Editing a nanobody against a bacterial DUF503 domain-containing protein

The starting design is a nanobody whose binding loops lie across a helix and a neighbouring strand of its target, a bacterial DUF503 domain-containing protein. Nothing here was measured: all structures and outcomes are computed predictions.

Target sequence: MVVASQTWELSLHGCASLKQKRSVIRSLRDRLRSKFNVSVAETGLQDVHARALLTIAVVSSDGRLVQSVLDKADRLVEEHGVATIVRVDREVY

Starting nanobody: QVQLQESGGGLVQAGGSLRLSCTASGRVAAIYQIGWFRQAPGKDREFVAAILWSGSYTDNAGSVKGRFTISRDNAKNTVYLQMNSLKPEDTAVYYCAAANRNSYYDPEEYKYWGQGTQVTVSS

Here is the predicted structure of the unmutated complex.
């Protein structure tokens, strides 16, 4: 059994308000949940319009599936276009 | 619980090429980034190149830009360093290293290290 998480610290240069930020973060969350069998949440910086912490979690008996999900999710976030990845922390439990 | 094994080092004449390999095993799901570092005798360990485990981003030190290319083979859990136009100054022990976060140029941010492979470039 493999349990893993990945947290992105995102910079949202184009967001001038919390309303705009919530729209971007909702889009990212919806895309991640649509593509992958993961749990997704904003886990910090909720009151800062130009930044966010976004976390996914995944469990599987297959470690290669976990690795693939984390890597593909990372690419999806990177390619989003509005959010810039400042920092990534990956954990396997 | 990540193990790294380098291979492909050796003796080569200046202007020649070598391809180094770094194969990862164990809990490879923990790997976010692989870097190559080198250390010549009497010198500090120096950043050479890095690649995200996903393959979506690479970066090279200025001293090797245009001569070295880092790449990955997903099927084999292996990262390669293609070294072209080798110079005697490239002589060093080459190490691969793995991090669970974006770690750019800082060897202290890399959690797992290989044993190293010797590259010797004769003039």
């Amino acid at each position: 059994m493999v349990v893993a998480s990945q947290t992105w610290e995102l910079s949202l240069h184009g967001c001038a308000s919390l309303k705009q930020k919530r729209s971007v973060i909702r889009s990212l969350r919806d895309r991640l949940r649509s593509k992958f069998n993961v749990s997704v949440a904003e886990t910090g910086l909720q009151d800062v319009h130009a930044r966010a912490l976004l976390t996914i979690a995944v469990v599987s008996s297959d470690g290669r599936l976990v690795q693939s999900v984390l890597d593909k999710a990372d690419r999806l976030v990177e390619e989003h276009g509005v959010a810039t990845i400042v920092r990534v922390d990956r954990e396997v439990y | 619980q990540v193990q790294l094994q380098e291979s492909g080092g050796g003796l080569v004449q200046a202007g020649g090429s070598l391809r180094l390999s770094c194969t990862a095993s164990g809990r490879v799901a923990a790997i976010y980034q692989i870097g190559w570092f080198r250390q010549a005798p009497g010198k500090d360990r120096e950043f050479v190149a890095a690649i995200l485990w996903s393959g979506s981003y690479t970066d090279n030190a200025g001293s090797v830009k245009g001569r070295f290319t880092i790449s990955r083979d997903n099927a084999k859990n292996t990262v390669y360093l293609q070294m072209n136009s080798l110079k005697p100054e490239d002589t060093a022990v080459y190490y691969c290293a793995a991090a669970n976060r974006n770690s750019y140029y800082d060897p202290e941010e890399y959690k797992y290290w290989g044993q190293g492979t010797q590259v010797t470039v004769s003039s």

Numbering is sequential along each chain, with no antibody scheme. The binder's CDR3 runs along the target strand from Val86 to Arg90, CDR2 rests on the helix from Gln67 to Arg75, and CDR1 touches both helix and strand. Edited residues always belong to the binder. Each variant is compared with its parent, the best design so far, and edits carry forward only when a variant becomes the parent.

Q: Tyr32 in CDR1 hydrogen-bonds to target Asp74 and packs against Asp74 and Val88, while Asn100 in CDR3 bonds to the backbone of target Arg90. What does Tyr32Lys/Asn100Tyr do?

A: Computed binding drops sharply, and the nanobody has no reliable placement. Losing the ring between helix and strand, or the small amide beside the strand, could be responsible.

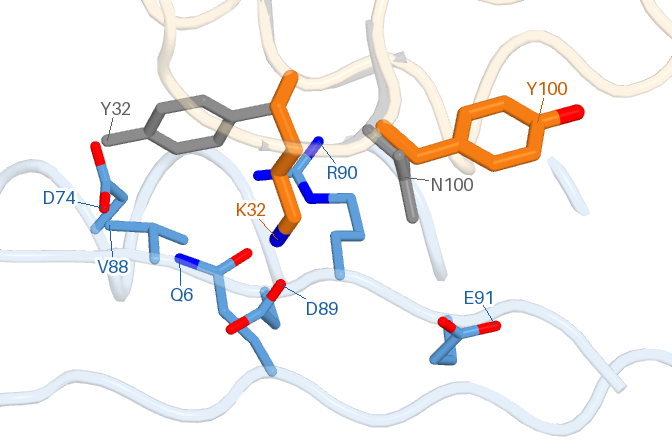
Tyr32Lys/Asn100Tyr overlaid on the parent's pose near target Asp74 and Arg90, with old side chains gray, new ones orange and target residues blue. Here and below, any dashes link polar atoms that lie close in one sampled model; the text counts only contacts that most of the models share.

Q: In CDR1, Ala29 touches target Gln67 and the Ile31 backbone bonds to target Arg90. Asn102 in CDR3 bonds to the target backbone at Val86 and Val88. How does Ala29Ser/Ile31Thr/Asn102Gly fare?

A: It ranks far worse, with its position uncertain. Glycine may loosen CDR3's hold on the strand, though the CDR1 edits could also contribute.

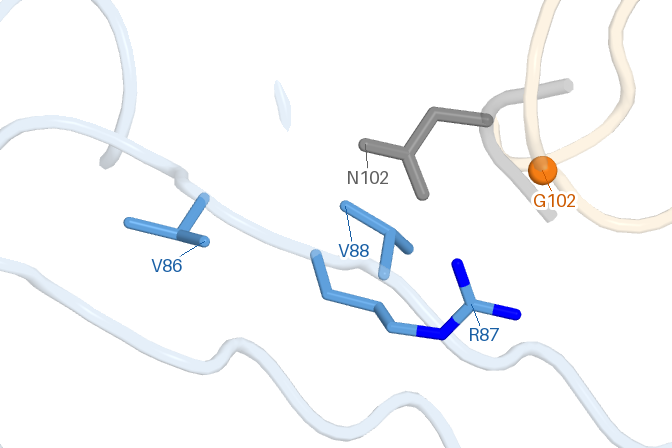
Asn102Gly overlaid on the parent's pose beside target Val86, Arg87 and Val88.

Q: Ser56 in CDR2 grazes target Arg75 and Glu78, Arg101 in CDR3 sits near the like charge of target Arg87, and Asn102 holds the strand. What follows from Ser56Ile/Arg101Lys/Asn102Tyr?

A: A large predicted loss follows, and no dependable complex emerges. Lysine keeps the positive charge, so the bulkier isoleucine and tyrosine are likelier causes.

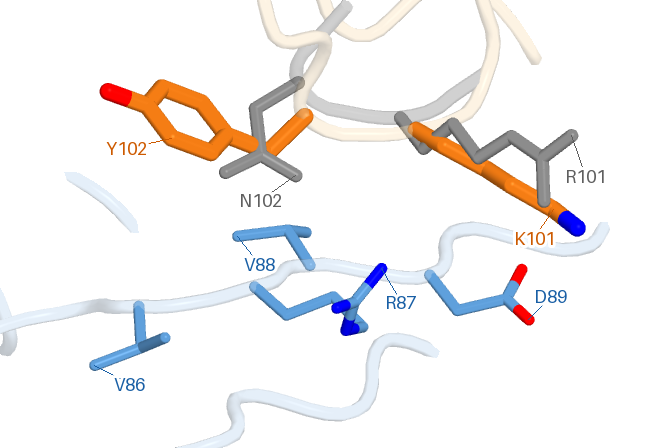
Arg101Lys/Asn102Tyr beside target Val86 through Asp89.

Q: Arg101Gln removes the binder's positive charge next to target Arg87. Does that matter?

A: Computed binding is about the same, and the parent stays. Gln101 hydrogen-bonds to target Arg87, but the apparent repulsion it replaces may have cost little.

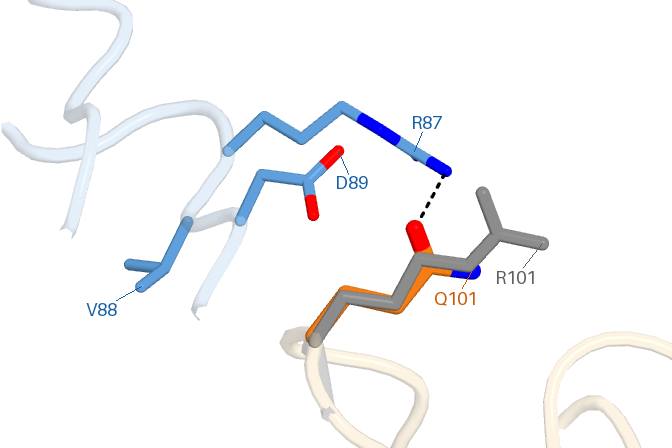
Arg101Gln near target Arg87 and Asp89.

Q: Ser54 in CDR2 lies against target Asp71, and its backbone bonds to target Arg75. Ala29 and Ile31 meet target Gln67 and Arg90. What about Ala29Tyr/Ile31Thr/Ser54Tyr?

A: This is expected to be a much weaker binder, with no settled pose. Tyrosines replacing small residues may crowd the helix.

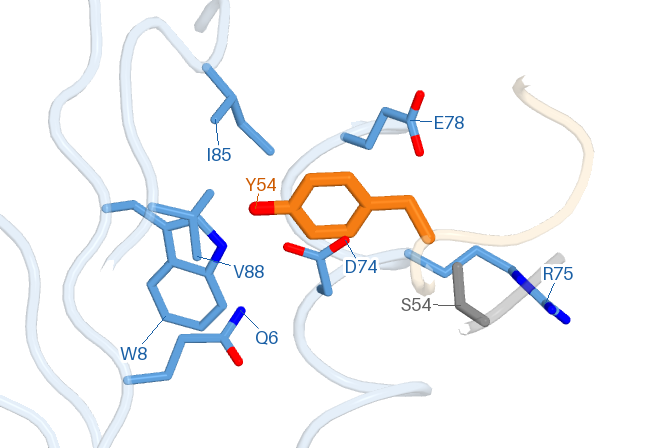
Ser54Tyr overlaid on the parent's pose near target Asp74, Arg75 and Glu78.

Q: Trp53 in CDR2 leans on target Gln67, while Ile34 in CDR1 and Ala99 in CDR3 make no lasting target contact. How does Ile34Met/Trp53His/Ala99Thr rank?

A: It ranks better and becomes the parent. His53 packs against and hydrogen-bonds to target Gln67 and Asp71, although binder Ala29 loses its contact. A smaller, polar ring plausibly suits this polar helix face, but the other edits may help by shaping the loops.

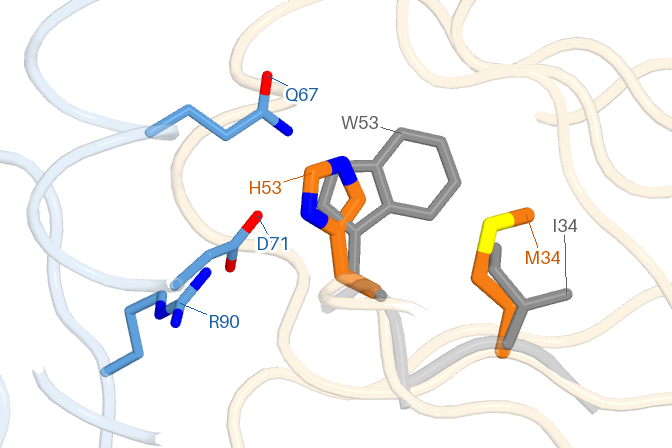
Ile34Met/Trp53His with target Gln67, Asp71 and Arg90.

Q: Asn102 bonds to the target backbone at Val86 and Val88 and rests against target Arg87 and Val88. What does Asn102Leu change?

A: The ranking hardly moves, and the edit is not kept. Leu102 packs against target Val88 and pairs with it backbone to backbone, which may compensate for the missing amide.

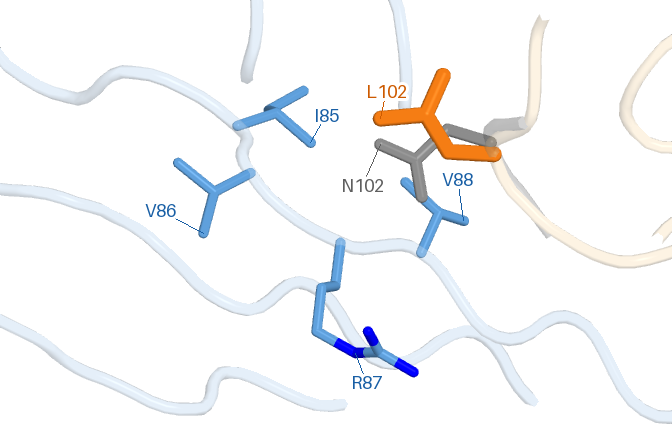
Asn102Leu beside target Ile85 through Val88.

Q: Tyr32 spans target Asp74 and Val88. What is the effect of Tyr32Val alone?

A: The modelled interface deteriorates severely, leaving no trustworthy pose. Valine probably lacks the reach to bridge helix and strand, and it has no hydroxyl for the aspartate.

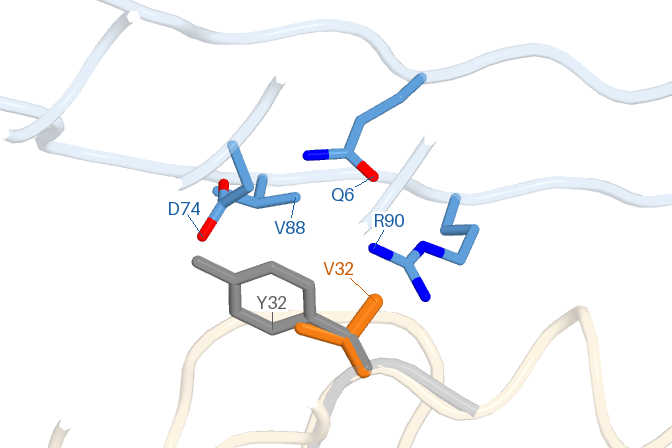
Tyr32Val overlaid on the parent's pose near target Asp74 and Val88.

Q: Tyr32 bonds to target Asp74 and Asn100 to target Arg90, while Tyr104 in CDR3 has no regular target partner. How does Tyr32Arg/Asn100Ser/Tyr104Ser do?

A: It ranks far worse and cannot be placed with confidence. Arginine could in principle pair with the aspartate, but losing the ring at 32 may be enough to explain the result.

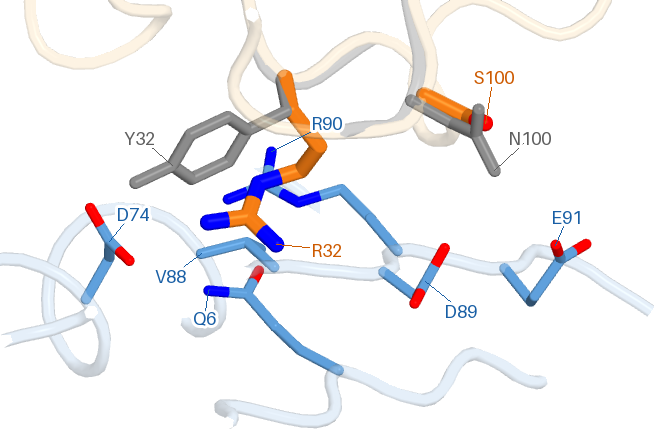
Tyr32Arg/Asn100Ser overlaid on the parent's pose near target Asp74, Val88 and Arg90.

Q: Ser54 meets target Asp71 and Arg75, and Glu109 in CDR3 just brushes target Arg87. What comes of Ser54Asp/Glu109Arg?

A: Computed binding falls steeply, and the docking becomes uncertain. Both edits could bring like charges together: Asp54 with target Asp71, and Arg109 with target Arg87.

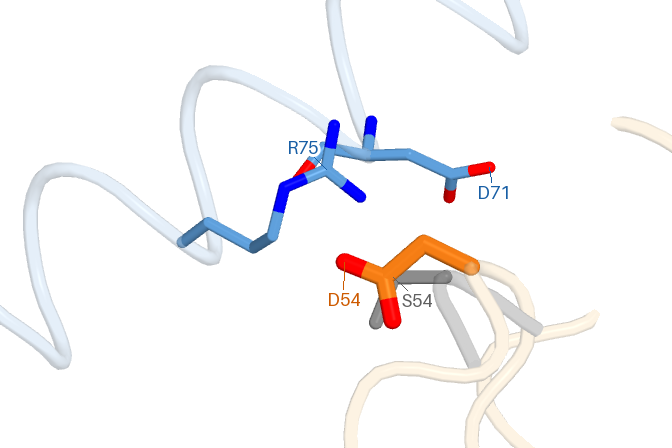
Ser54Asp overlaid on the parent's pose by target Asp71 and Arg75.

Q: Ser56 now contacts target Arg75 and bonds to target Glu78, while Tyr32 and Asn100 hold target Asp74 and Arg90. Where does Tyr32Phe/Ser56Thr/Asn100Met land?

A: It ranks worse and sits differently. Phe32 packs against target Val88 and Arg90, Thr56 moves to target Val92, and Met100 has no stable contact. The lost hydroxyl and amide may have helped set the original orientation.

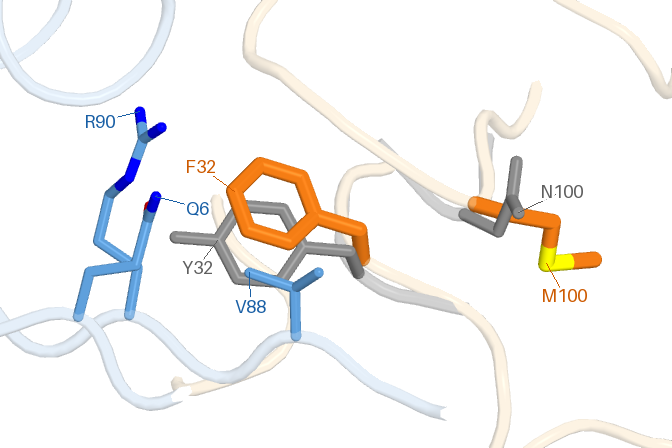
Tyr32Phe/Asn100Met near target Gln6, Val88 and Arg90, with the parent overlaid on the variant's pose.

Q: Leu52 in CDR2 only skims target Asp74. What does Leu52Arg do?

A: Computed binding goes up, making this the parent. Arg52 forms a salt bridge with target Glu78. The edit stands alone, and its likely advantage is a long, positive side chain that reaches an acid on the helix.

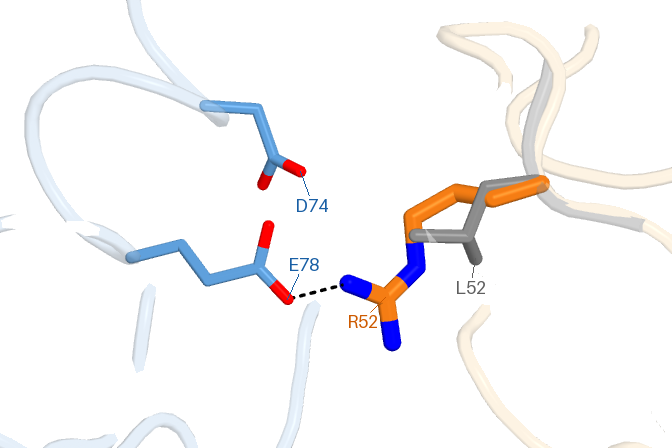
Leu52Arg with target Asp74 and Glu78.

Q: Asn102 still bonds to the target backbone at Val86 and Val88. How does the longer amide of Asn102Gln fare?

A: The result is a predicted loss. Gln102 packs and pairs backbones with target Val88, without the bond to Val86. Leucine makes the same contacts at no evident cost in an earlier parent, so contacts alone do not explain this.

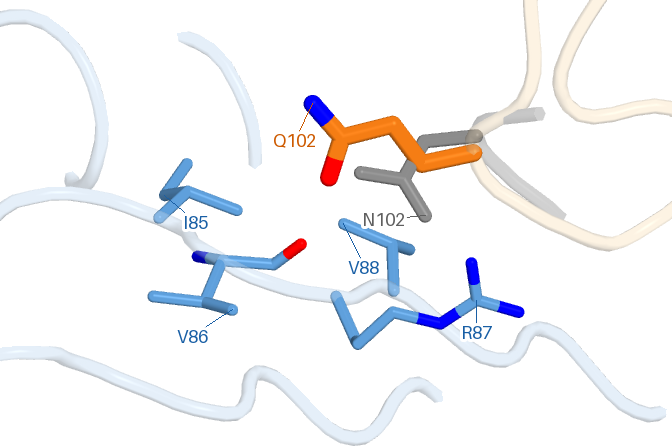
Asn102Gln beside target Ile85 through Val88.

Q: Tyr32 touches target Asp74 and Val88, and Asn102 lies along the target strand. What happens with Tyr32Asp/Asn102Glu?

A: A far weaker binder is expected, and no clear pose is found. Asp32 removes the ring and probably repels target Asp74, while Glu102 is poorly suited to bonding with backbone carbonyls.

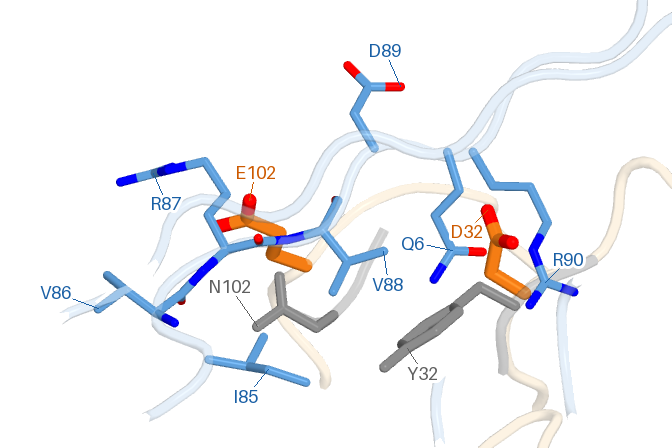
Tyr32Asp/Asn102Glu overlaid on the parent's pose near target Gln6, Val86, Val88 and Arg90.

Q: Ile31 bonds to target Arg90 through its backbone. Does Ile31Leu make a difference?

A: Computed binding goes down. The backbone bond survives, so the contacts offer no explanation; isoleucine's branching may help shape CDR1.

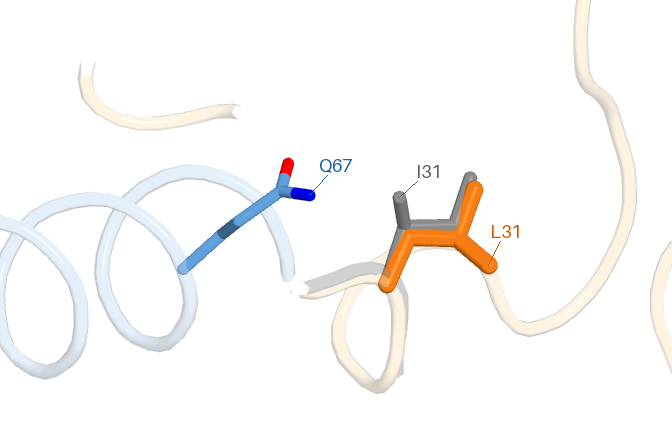
Ile31Leu near target Gln67.

Q: Arg27 in CDR1 bonds to the backbone of target Tyr93, and His53 to target Gln67 and Asp71. How does Arg27Met/His53Leu compare?

A: It comes out about level, and the parent stays. Met27 rests on target Val92, Leu53 scarcely reaches target Asp71, and Ser56 loses its bond to target Glu78. New contacts from Ala29 to target Gln67 and from Ser54 to target Asp74 may offset the losses, so the histidine's bonds appear replaceable.

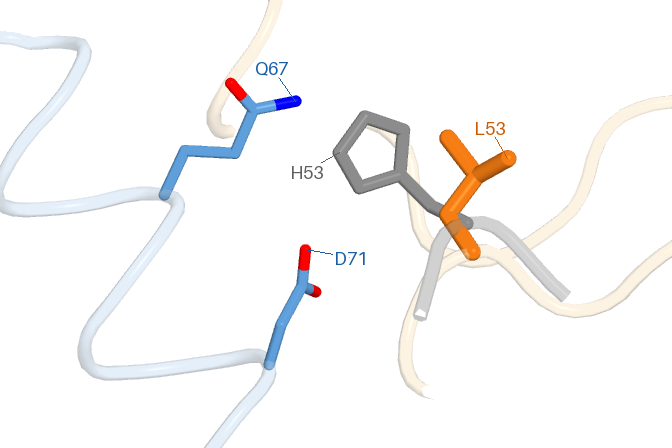
His53Leu with target Gln67 and Asp71.

Q: Ser54 sits against target Asp71 and Arg75, and Lys111 in CDR3 lightly touches target Glu91. What is predicted for Ser54Arg/Lys111Ala?

A: The variant ranks worse, even though Arg54 forms salt bridges with target Asp74 and Glu78. His53 loses its packing against target Asp71. The new arginine may compete for acids already used by binder Tyr32 and Arg52, or the missing lysine may matter.

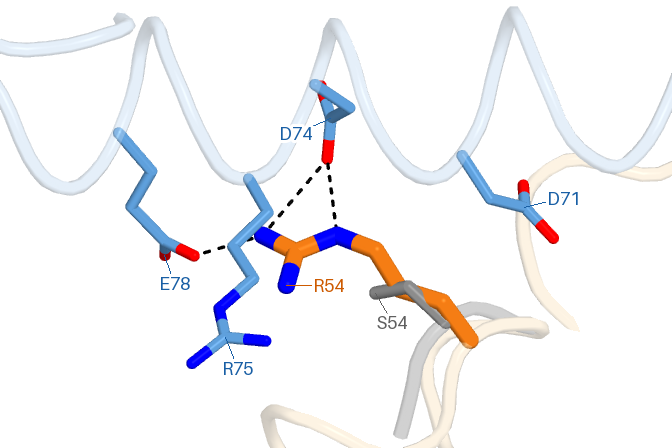
Ser54Arg among target Asp71, Asp74, Arg75 and Glu78.

Q: Ser54 and Ser56 both touch target Arg75, with the former also against target Asp71 and the latter bonded to target Glu78. What does Ser54Gly/Ser56Gly do?

A: The modelled interface improves, and this becomes the parent. The glycines only graze the helix, His53 stops packing against target Asp71, and Ala29 regains target Gln67. The contacts do not readily explain the gain; glycine may let the CDR2 turn relax so that the other loops settle better.

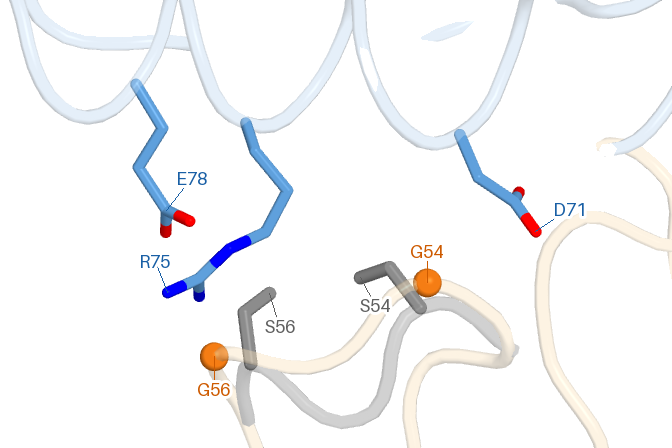
Ser54Gly/Ser56Gly near target Asp71, Arg75 and Glu78.

That variant is the best overall and ranks far better than the start, with a confidently predicted interface. It carries Ile34Met/Leu52Arg/Trp53His/Ser54Gly/Ser56Gly/Ala99Thr.

Final nanobody: QVQLQESGGGLVQAGGSLRLSCTASGRVAAIYQMGWFRQAPGKDREFVAAIRHGGGYTDNAGSVKGRFTISRDNAKNTVYLQMNSLKPEDTAVYYCAATNRNSYYDPEEYKYWGQGTQVTVSS

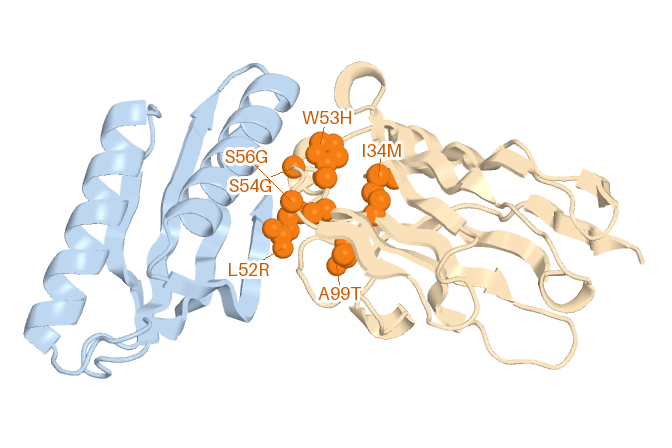
The whole final complex, with the target pale blue, the binder pale orange and side chains that differ from the start as orange spheres.

The predictions favor a binder that holds helix and strand together. Tyr32 is central, bonding to target Asp74 and packing against target Gln6 and Val88; every variant replacing it ranks lower. Along the strand, they favor short amides at binder positions 100 and 102 that bond to the target backbone, although leucine is tolerated at 102 and position 100 is never edited alone. Arg101 ends up paired with target Asp89, and isoleucine is preferred to leucine at binder position 31.

Against the helix, they favor a positive Arg52 reaching target Glu78, and glycines together at 54 and 56. His53, which arrives with Met34 and Thr99, suits target Gln67 and Asp71 but may not be essential. The predictions argue against glutamine at 102 and, from combined edits only, against bulky or charged residues at 54, even when these add salt bridges.